# Designing a minibinder against an enoyl-CoA hydratase/isomerase family protein

The target is an enoyl-CoA hydratase/isomerase family protein from Gammaproteobacteria.

Target sequence: MLQTDWHGQLVELRLDRPPANAFDMALVGALRAAIATLPGAGARALVISGSPGLFSAGLDVPALLALDRDGIRAFWSAYFGLLRDVAGCAVPVLAALTGHSPAGGAVLALHCDYRIGAAGDFRIGFNEVEVGLPIPAAILGVMRATLGYRAARLLTVSGELVDMQRALELGLLDELVAPPDVVPVALARAAELVARPPRAMNLTRLELKRPILDLLDAAGDVELATDYWFSEETQLAMRELARRLTGD

Starting minibinder: MIREVRLEFKGIQELPYFIQPLQDEEKAKELLSQVPSYDEDDDSNENAFLLKGMKRRLKKKGVPEKGKILDYRIEPSPSGHPDDKVLVLTVEDD

Here is the predicted structure of the unmutated complex.
Amino acid sequence: MLQTDWHGQLVELRLDRPPANAFDMALVGALRAAIATLPGAGARALVISGSPGLFSAGLDVPALLALDRDGIRAFWSAYFGLLRDVAGCAVPVLAALTGHSPAGGAVLALHCDYRIGAAGDFRIGFNEVEVGLPIPAAILGVMRATLGYRAARLLTVSGELVDMQRALELGLLDELVAPPDVVPVALARAAELVARPPRAMNLTRLELKRPILDLLDAAGDVELATDYWFSEETQLAMRELARRLTGD
Amino acid sequence: MIREVRLEFKGIQELPYFIQPLQDEEKAKELLSQVPSYDEDDDSNENAFLLKGMKRRLKKKGVPEKGKILDYRIEPSPSGHPDDKVLVLTVEDD
């Protein structure tokens, strides 16, 4: 479900959870464990990548529909904790967006330090509202701080995804490269960062993100997100999605 | 007899599961060839989600377990939405 590849002092964390790299409790836990331990094991930067043509489809809706309220609360706590772990990581974390990156995939990437996307017929963005999920206030705050209000509005309120060129224009992507180059370019950008004096680079990086970290630390979103998941609107949308995915 | 079967996939929620794995022609043909006879109780295959979902869809279109998938193509949907796709399968069945 998560492959770990060392490239010197750089570590590629490749999402590898067939069919769609969807986030369930196990994948979130594996990512959190890697982010917590790899800096102390000698990693000086992390690159999160996906499969060819697909970074992640977001949350594993069928798996989440099987959980009771305590299970959903635990999942939101773990997922929001993952976002905090990425944003506050002791070393840089870069997103190598190897293809489609909707919803929870884009949300994870948003909390990375740098985002490289794959050119081609791929979609990225925050279609949570289209599937009946309100976007938590802390995540919207992170988006405004990263992209500004106009880009955040264009990417969220309608639930429409954008193509990769539009994502670059809106600032969601920092670079757009051919698909085979996405991971190599991410590793090259990571290498450039780690070639800097590490204390100065990482202290500057983390202080620049202080407002984002404060939003994530202050968020009381777990209970509210749990309540929304069990709302009638969200349950109808999620069960319809799960039915389409099973071919029922 | 040889016929075309058309399967609709709607939106980015379905594309990563069923269309993206079909972008490499050789891998896609190998994968699709397994669909009609796939054991729906087999969860050990890394492609089980795709194989089960495709098999259920083929059953609804009348394709038997003995059927063969000879070819495929991916077309835009008549809906016009860029995230909607149609998978067109060339099937041989009795």

All structures and outcomes described here come from computation, and none has been measured in the laboratory.

## Helix 3 and the loop beside target R123

The first design carries R57H, in helix 3 of the binder, where the arginine hydrogen-bonds to the backbone of target R244 and rests against G247. The substitution is computed to be neutral, so the starting sequence remains the reference, the best design so far. Histidine keeps both contacts. This suggests that the position can do without the full length and charge of arginine, provided the side chain still reaches the target backbone.

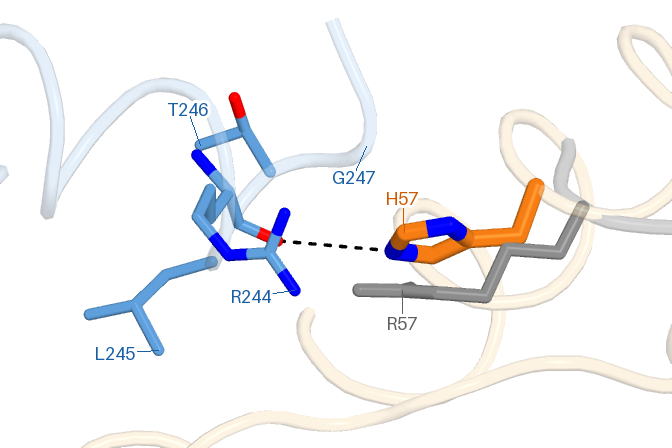
R57H beside target R244, L245, T246 and G247, with the old side chain in gray, the new one in orange and target residues in blue. In every panel, a dashed line is a polar contact in that particular model; the discussion ignores those that don't recur across predictions.

D83Y alters a binder loop in which the aspartate lies against target R123 and forms a salt bridge with it. This design is predicted to bind worse and is set aside. The tyrosine cannot be placed reliably, so its contacts are unknown. The simplest reading is that R123 has lost a negative partner for which a neutral ring is a poor replacement.

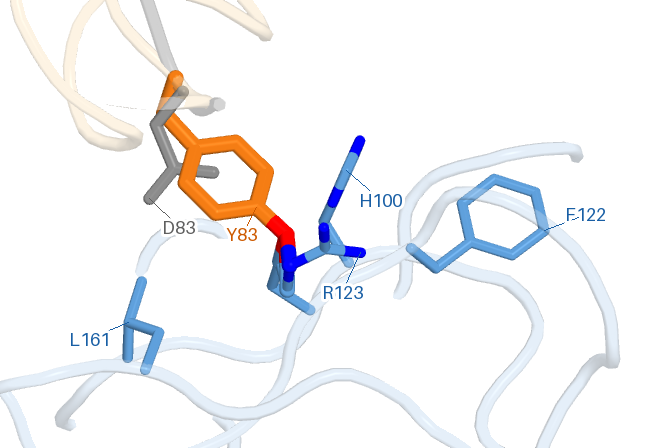
D83Y with target H100, F122, R123 and L161.

G53A adds a methyl group in helix 3, where the binder's glycine only grazes target T246. The substitution is computed to be favorable, and this design becomes the reference. The alanine now sits against T246, and binder F49, a turn away, gains contacts with target P62 and T246. The methyl probably fills a small gap, and alanine's greater preference for a helix may also steady this part of the binder.

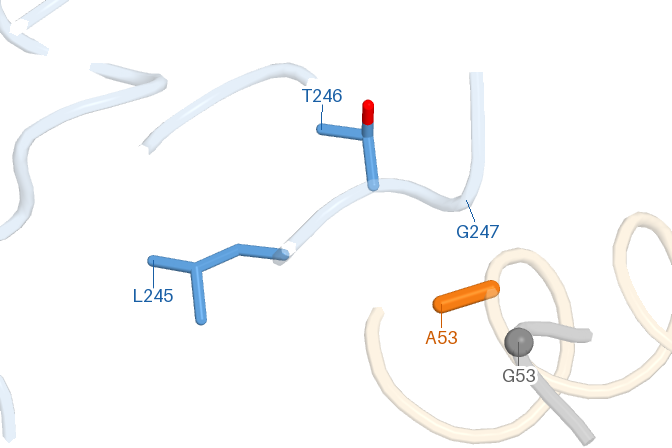
Binder G53A opposite target L245, T246 and G247.

## Binder position 20 and the face of helix 3

Q20H lies in helix 1, where the glutamine touches the target's own G53, a loop residue. Predicted binding is about the same, and the reference keeps its glutamine. Histidine holds on to target G53, adds a contact with L54 and hydrogen-bonds to the backbone of P52. The extra contacts bring no clear gain, perhaps because a hydrogen bond here does little more than replace one made with water.

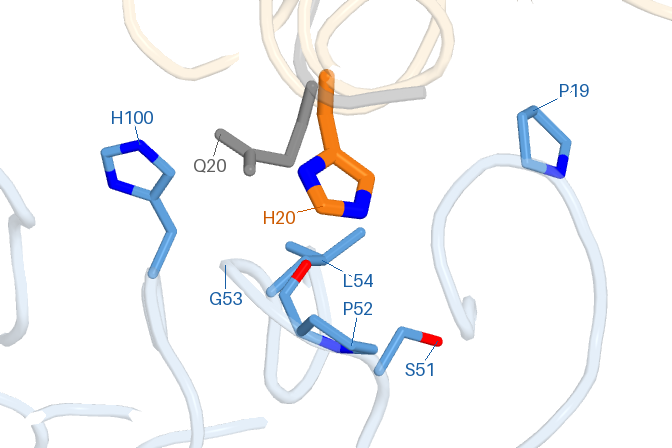
Q20H near target P52, G53, L54 and H100.

Back in helix 3, F49L replaces a ring that lies across target P62, L245 and T246. The result is computed to be unfavorable, so phenylalanine stays. Leucine loses P62 and makes only glancing contact with L245 and T246. It is still hydrophobic, but it seems to lack the reach and broad face needed to bridge these two segments of the target.

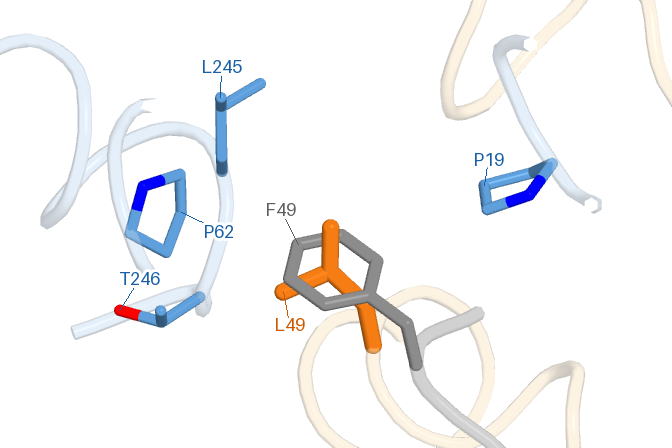
F49L among target P19, P62, L245 and T246.

A53I puts a larger, branched side chain where the binder's alanine meets target T246. This design is predicted to bind much worse, and alanine is retained. Isoleucine itself touches more of the target, reaching L245, T246 and G247, but its neighbors pay for it: binder F49 loses target P62 and T246, and binder R56 no longer rests against target G247. Taken together, glycine, alanine and isoleucine suggest a space about the size of a methyl group, in which a bulkier residue props the helix away from the target.

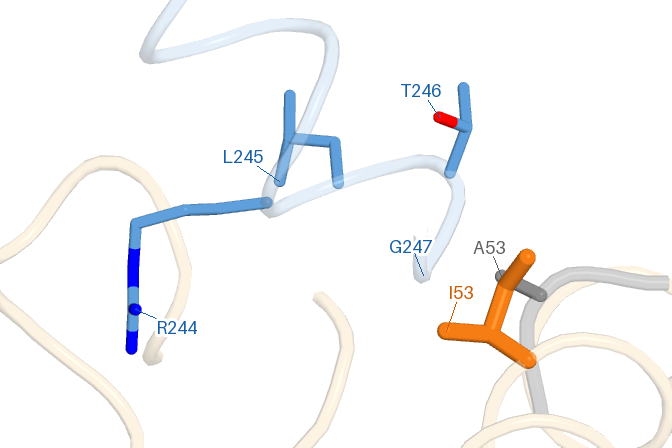
A53I against target R244, L245, T246 and G247.

## Where helices 1 and 3 meet the target

The next design combines two substitutions, I12L + L50I. In helix 1, binder I12 nestles among target H100, P102, R123 and L161, while in helix 3 binder L50 touches target P19. The pair is computed to be favorable, and both substitutions enter the reference. Each new side chain keeps the partners of the old one, and the only addition is that binder K60 comes close to target R243, a pairing of like charges unlikely to help. A subtle improvement in fit is plausible, but the contacts do not explain the gain, and this design alone cannot assign it to either substitution.

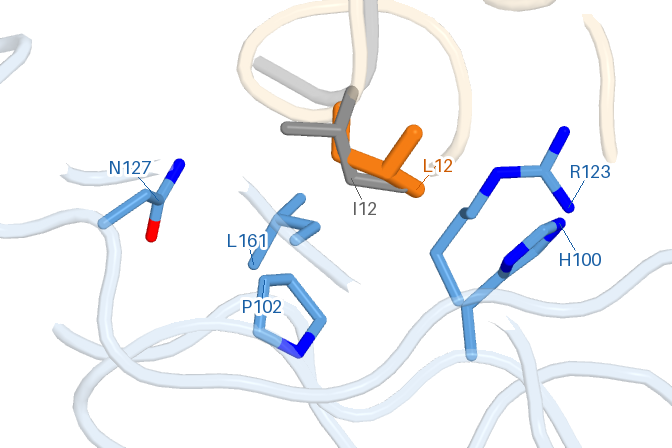
The I12L substitution with target H100, P102, R123, N127 and L161.

R57Q returns to the binder arginine that hydrogen-bonds to the backbone of target R244 while sitting near that residue's positive charge. The design is predicted to bind worse, so arginine stays. Glutamine only brushes target R244 and G247, and the hydrogen bond is gone. Histidine kept that bond and was tolerated, so the bond appears to matter more than any relief from charge repulsion.

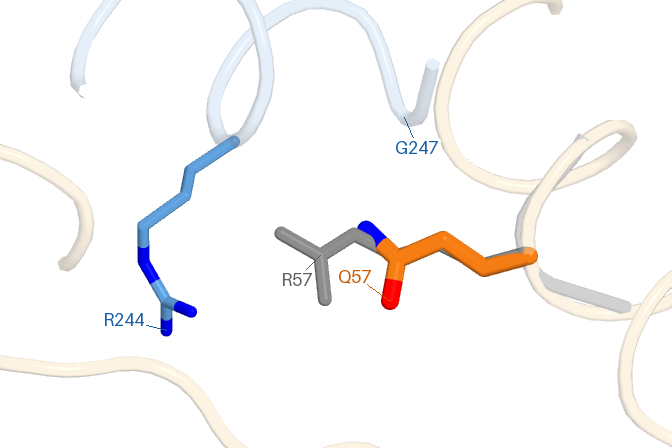
R57Q beside target R244 and G247.

F18Y adds a hydroxyl to a helix 1 ring that leans on target L245. It is computed to be unfavorable and is not carried forward. Tyrosine still touches L245 and gains hydrogen bonds to the backbone of target R244 and L245, but binder I50 loses its contact with target P19. Accommodating the hydroxyl may shift the nearby packing, and the new bonds may not repay the cost of stripping water from it.

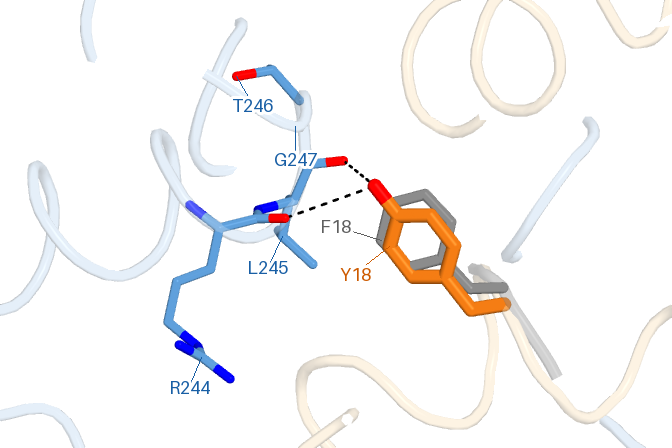
F18Y with target R244, L245, T246 and G247.

## Along helix 1

P16A replaces a proline in helix 1 that contacts target L54 and A57. This design is predicted to bind better and takes over as the reference. Alanine touches only L54, but binder Q13 now hydrogen-bonds to target N127 and to the backbone of A57. Along the way Q13 gives up target V131, and binder D83 loses its close packing with target R123. Removing the proline ring probably gives the helix room to settle so that Q13 can reach its polar partners.

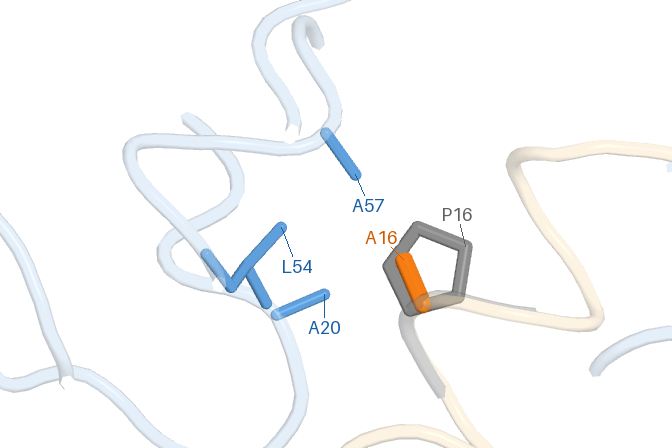
P16A near target A20, L54 and A57.

With Q20K, a lysine takes the place of the binder glutamine that rests on target G53. The substitution is computed to be unfavorable, and the reference is unchanged. Lysine makes the same contacts that histidine did, touching target G53 and L54 and bonding to the backbone of P52, so contacts alone do not explain the different outcomes. Its positive charge or the cost of ordering a long, flexible chain could be responsible, although the surrounding binder has also changed since histidine was tried.

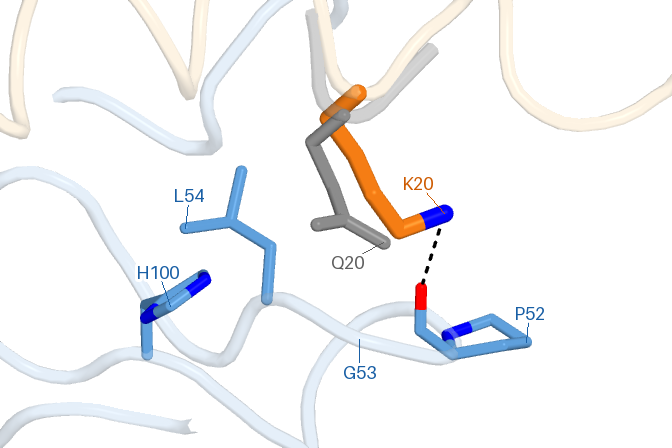
Q20K with target P52, G53, L54 and H100.

E14Q swaps an acid for an amide of nearly the same shape, at a binder glutamate that lies against target R244 and L245 and forms a salt bridge with R244. The design is predicted to bind much worse, and glutamate is kept. Glutamine is left with a hydrogen bond to the R244 backbone. Elsewhere, binder Q13 loses its bond to target N127, and binder K60 is no longer close to target R243. So large an effect from so small a change in shape points to the salt bridge as an anchor, one that may also hold neighboring Q13 in position.

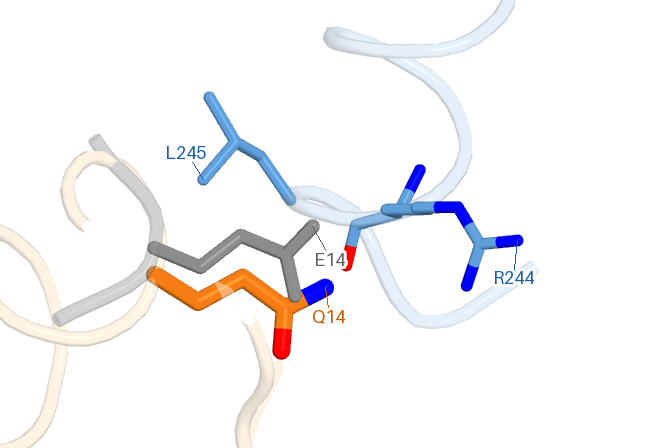
E14Q beside target R244 and L245.

L12I restores the starting residue at binder position 12, where leucine sits among target H100, P102, R123 and L161. The reversal is computed to be favorable and gives a new reference. Isoleucine has the same partners, but binder Q20 now hydrogen-bonds to target H100, and binder D83 settles back against target R123. Its branching close to the backbone may seat the helix better on this patch. The result also suggests that L50I supplied the earlier gain from I12L + L50I, though P16A has arrived in between and L50I has not been tested alone.

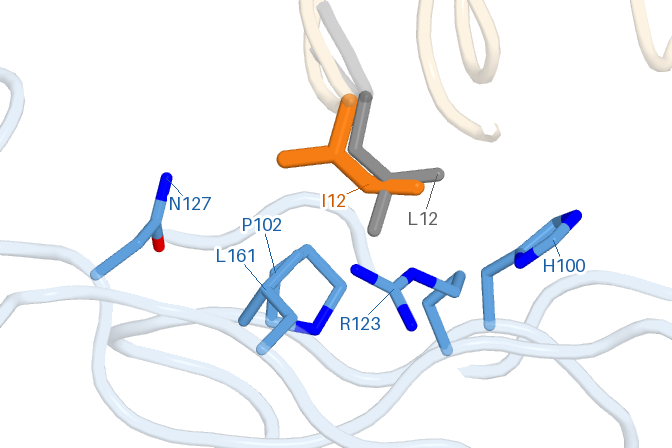
L12I among target H100, P102, R123, N127 and L161.

E8K + E14H changes two binder glutamates near target R244. E8, in strand 1, hydrogen-bonds to R244 through its own backbone, while E14 supplies the salt bridge and also touches target L245. This design is predicted to bind worse, and neither substitution is adopted. The lysine finds no stable contact with the target, and the histidine touches R244 and bonds to its backbone without replacing the salt bridge. Binder Q13 loses its bond to target N127, and binder F49 loses target P62.

A salt bridge gained between binder K85 and target D121 does not make up the difference, nor does the separation of binder R57 from the like charge of R244. The outcome fits the need for an acid at position 14 suggested by E14Q, but the effects of the two substitutions cannot be separated here.

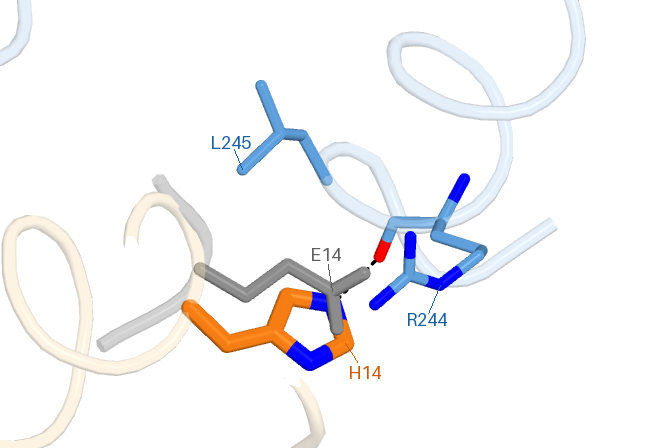
The E14H substitution with target R244 and L245.

L15K introduces a charge into helix 1 where the binder's leucine touches target H100. Predicted binding is essentially unchanged, and the reference keeps leucine. Lysine only skims target H100 and R123. The leucine contact therefore seems to contribute little, as might be expected at the rim of an interface.

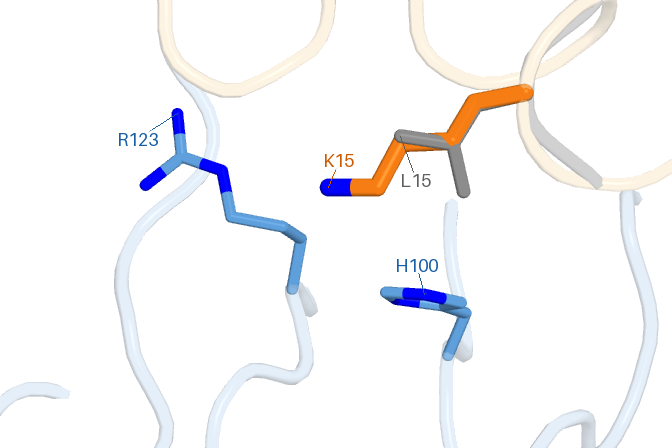
L15K near target H100 and R123.

## The interface as a whole

The best design overall carries P16A + L50I + G53A, with position 12 back at isoleucine. It is predicted to bind much better than the starting minibinder, and its interface is modelled with confidence.

Final sequence: MIREVRLEFKGIQELAYFIQPLQDEEKAKELLSQVPSYDEDDDSNENAFILKAMKRRLKKKGVPEKGKILDYRIEPSPSGHPDDKVLVLTVEDD

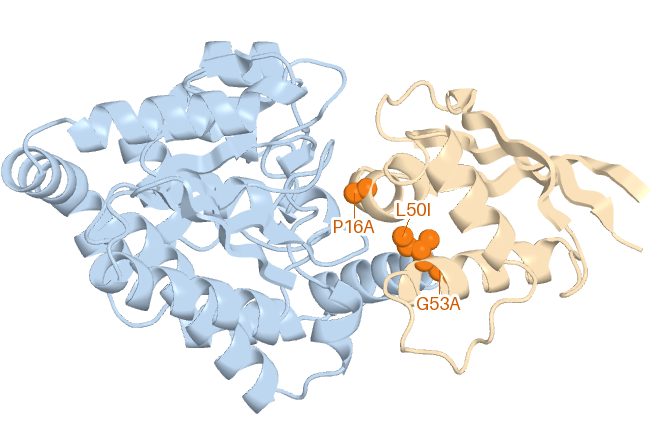
The whole final complex, with the target in pale blue, the binder in pale orange and the side chains that differ from the start as orange spheres.

The predictions favor a binder that holds the target's R244 to D248 segment with both helix 1 and helix 3. From helix 1, they call for glutamate at position 14 to pair with target R244, and phenylalanine in preference to tyrosine at 18 against target L245. From helix 3, they favor phenylalanine at 49 to span target P62, L245 and T246, alanine at 53 against T246, and arginine or histidine at 57 to bond to the R244 backbone. Isoleucine is the likely preference at binder position 50, beside target P19. Binder Y17, R56 and K60 also contact this segment, but their importance is untested.

Elsewhere on the binder, the predictions favor isoleucine at 12 on the patch formed by target H100, P102, R123 and L161, and aspartate at 83 opposite R123. Alanine is preferred to proline at 16, apparently because it lets binder Q13 bond to target A57 and N127. Binder position 20 accepts glutamine or histidine, and position 15 accepts leucine or lysine.

The changes to avoid in the binder, by the same predictions, are above all neutralizing E14 and crowding position 53, followed by losing the acid at 83, shrinking F49, giving up the backbone bond at 57, adding a hydroxyl at 18 and placing lysine at 20. Extra contacts at the substituted residue are a poor guide on this surface, where the favored side chains tend to be those that let their neighbors fit as well.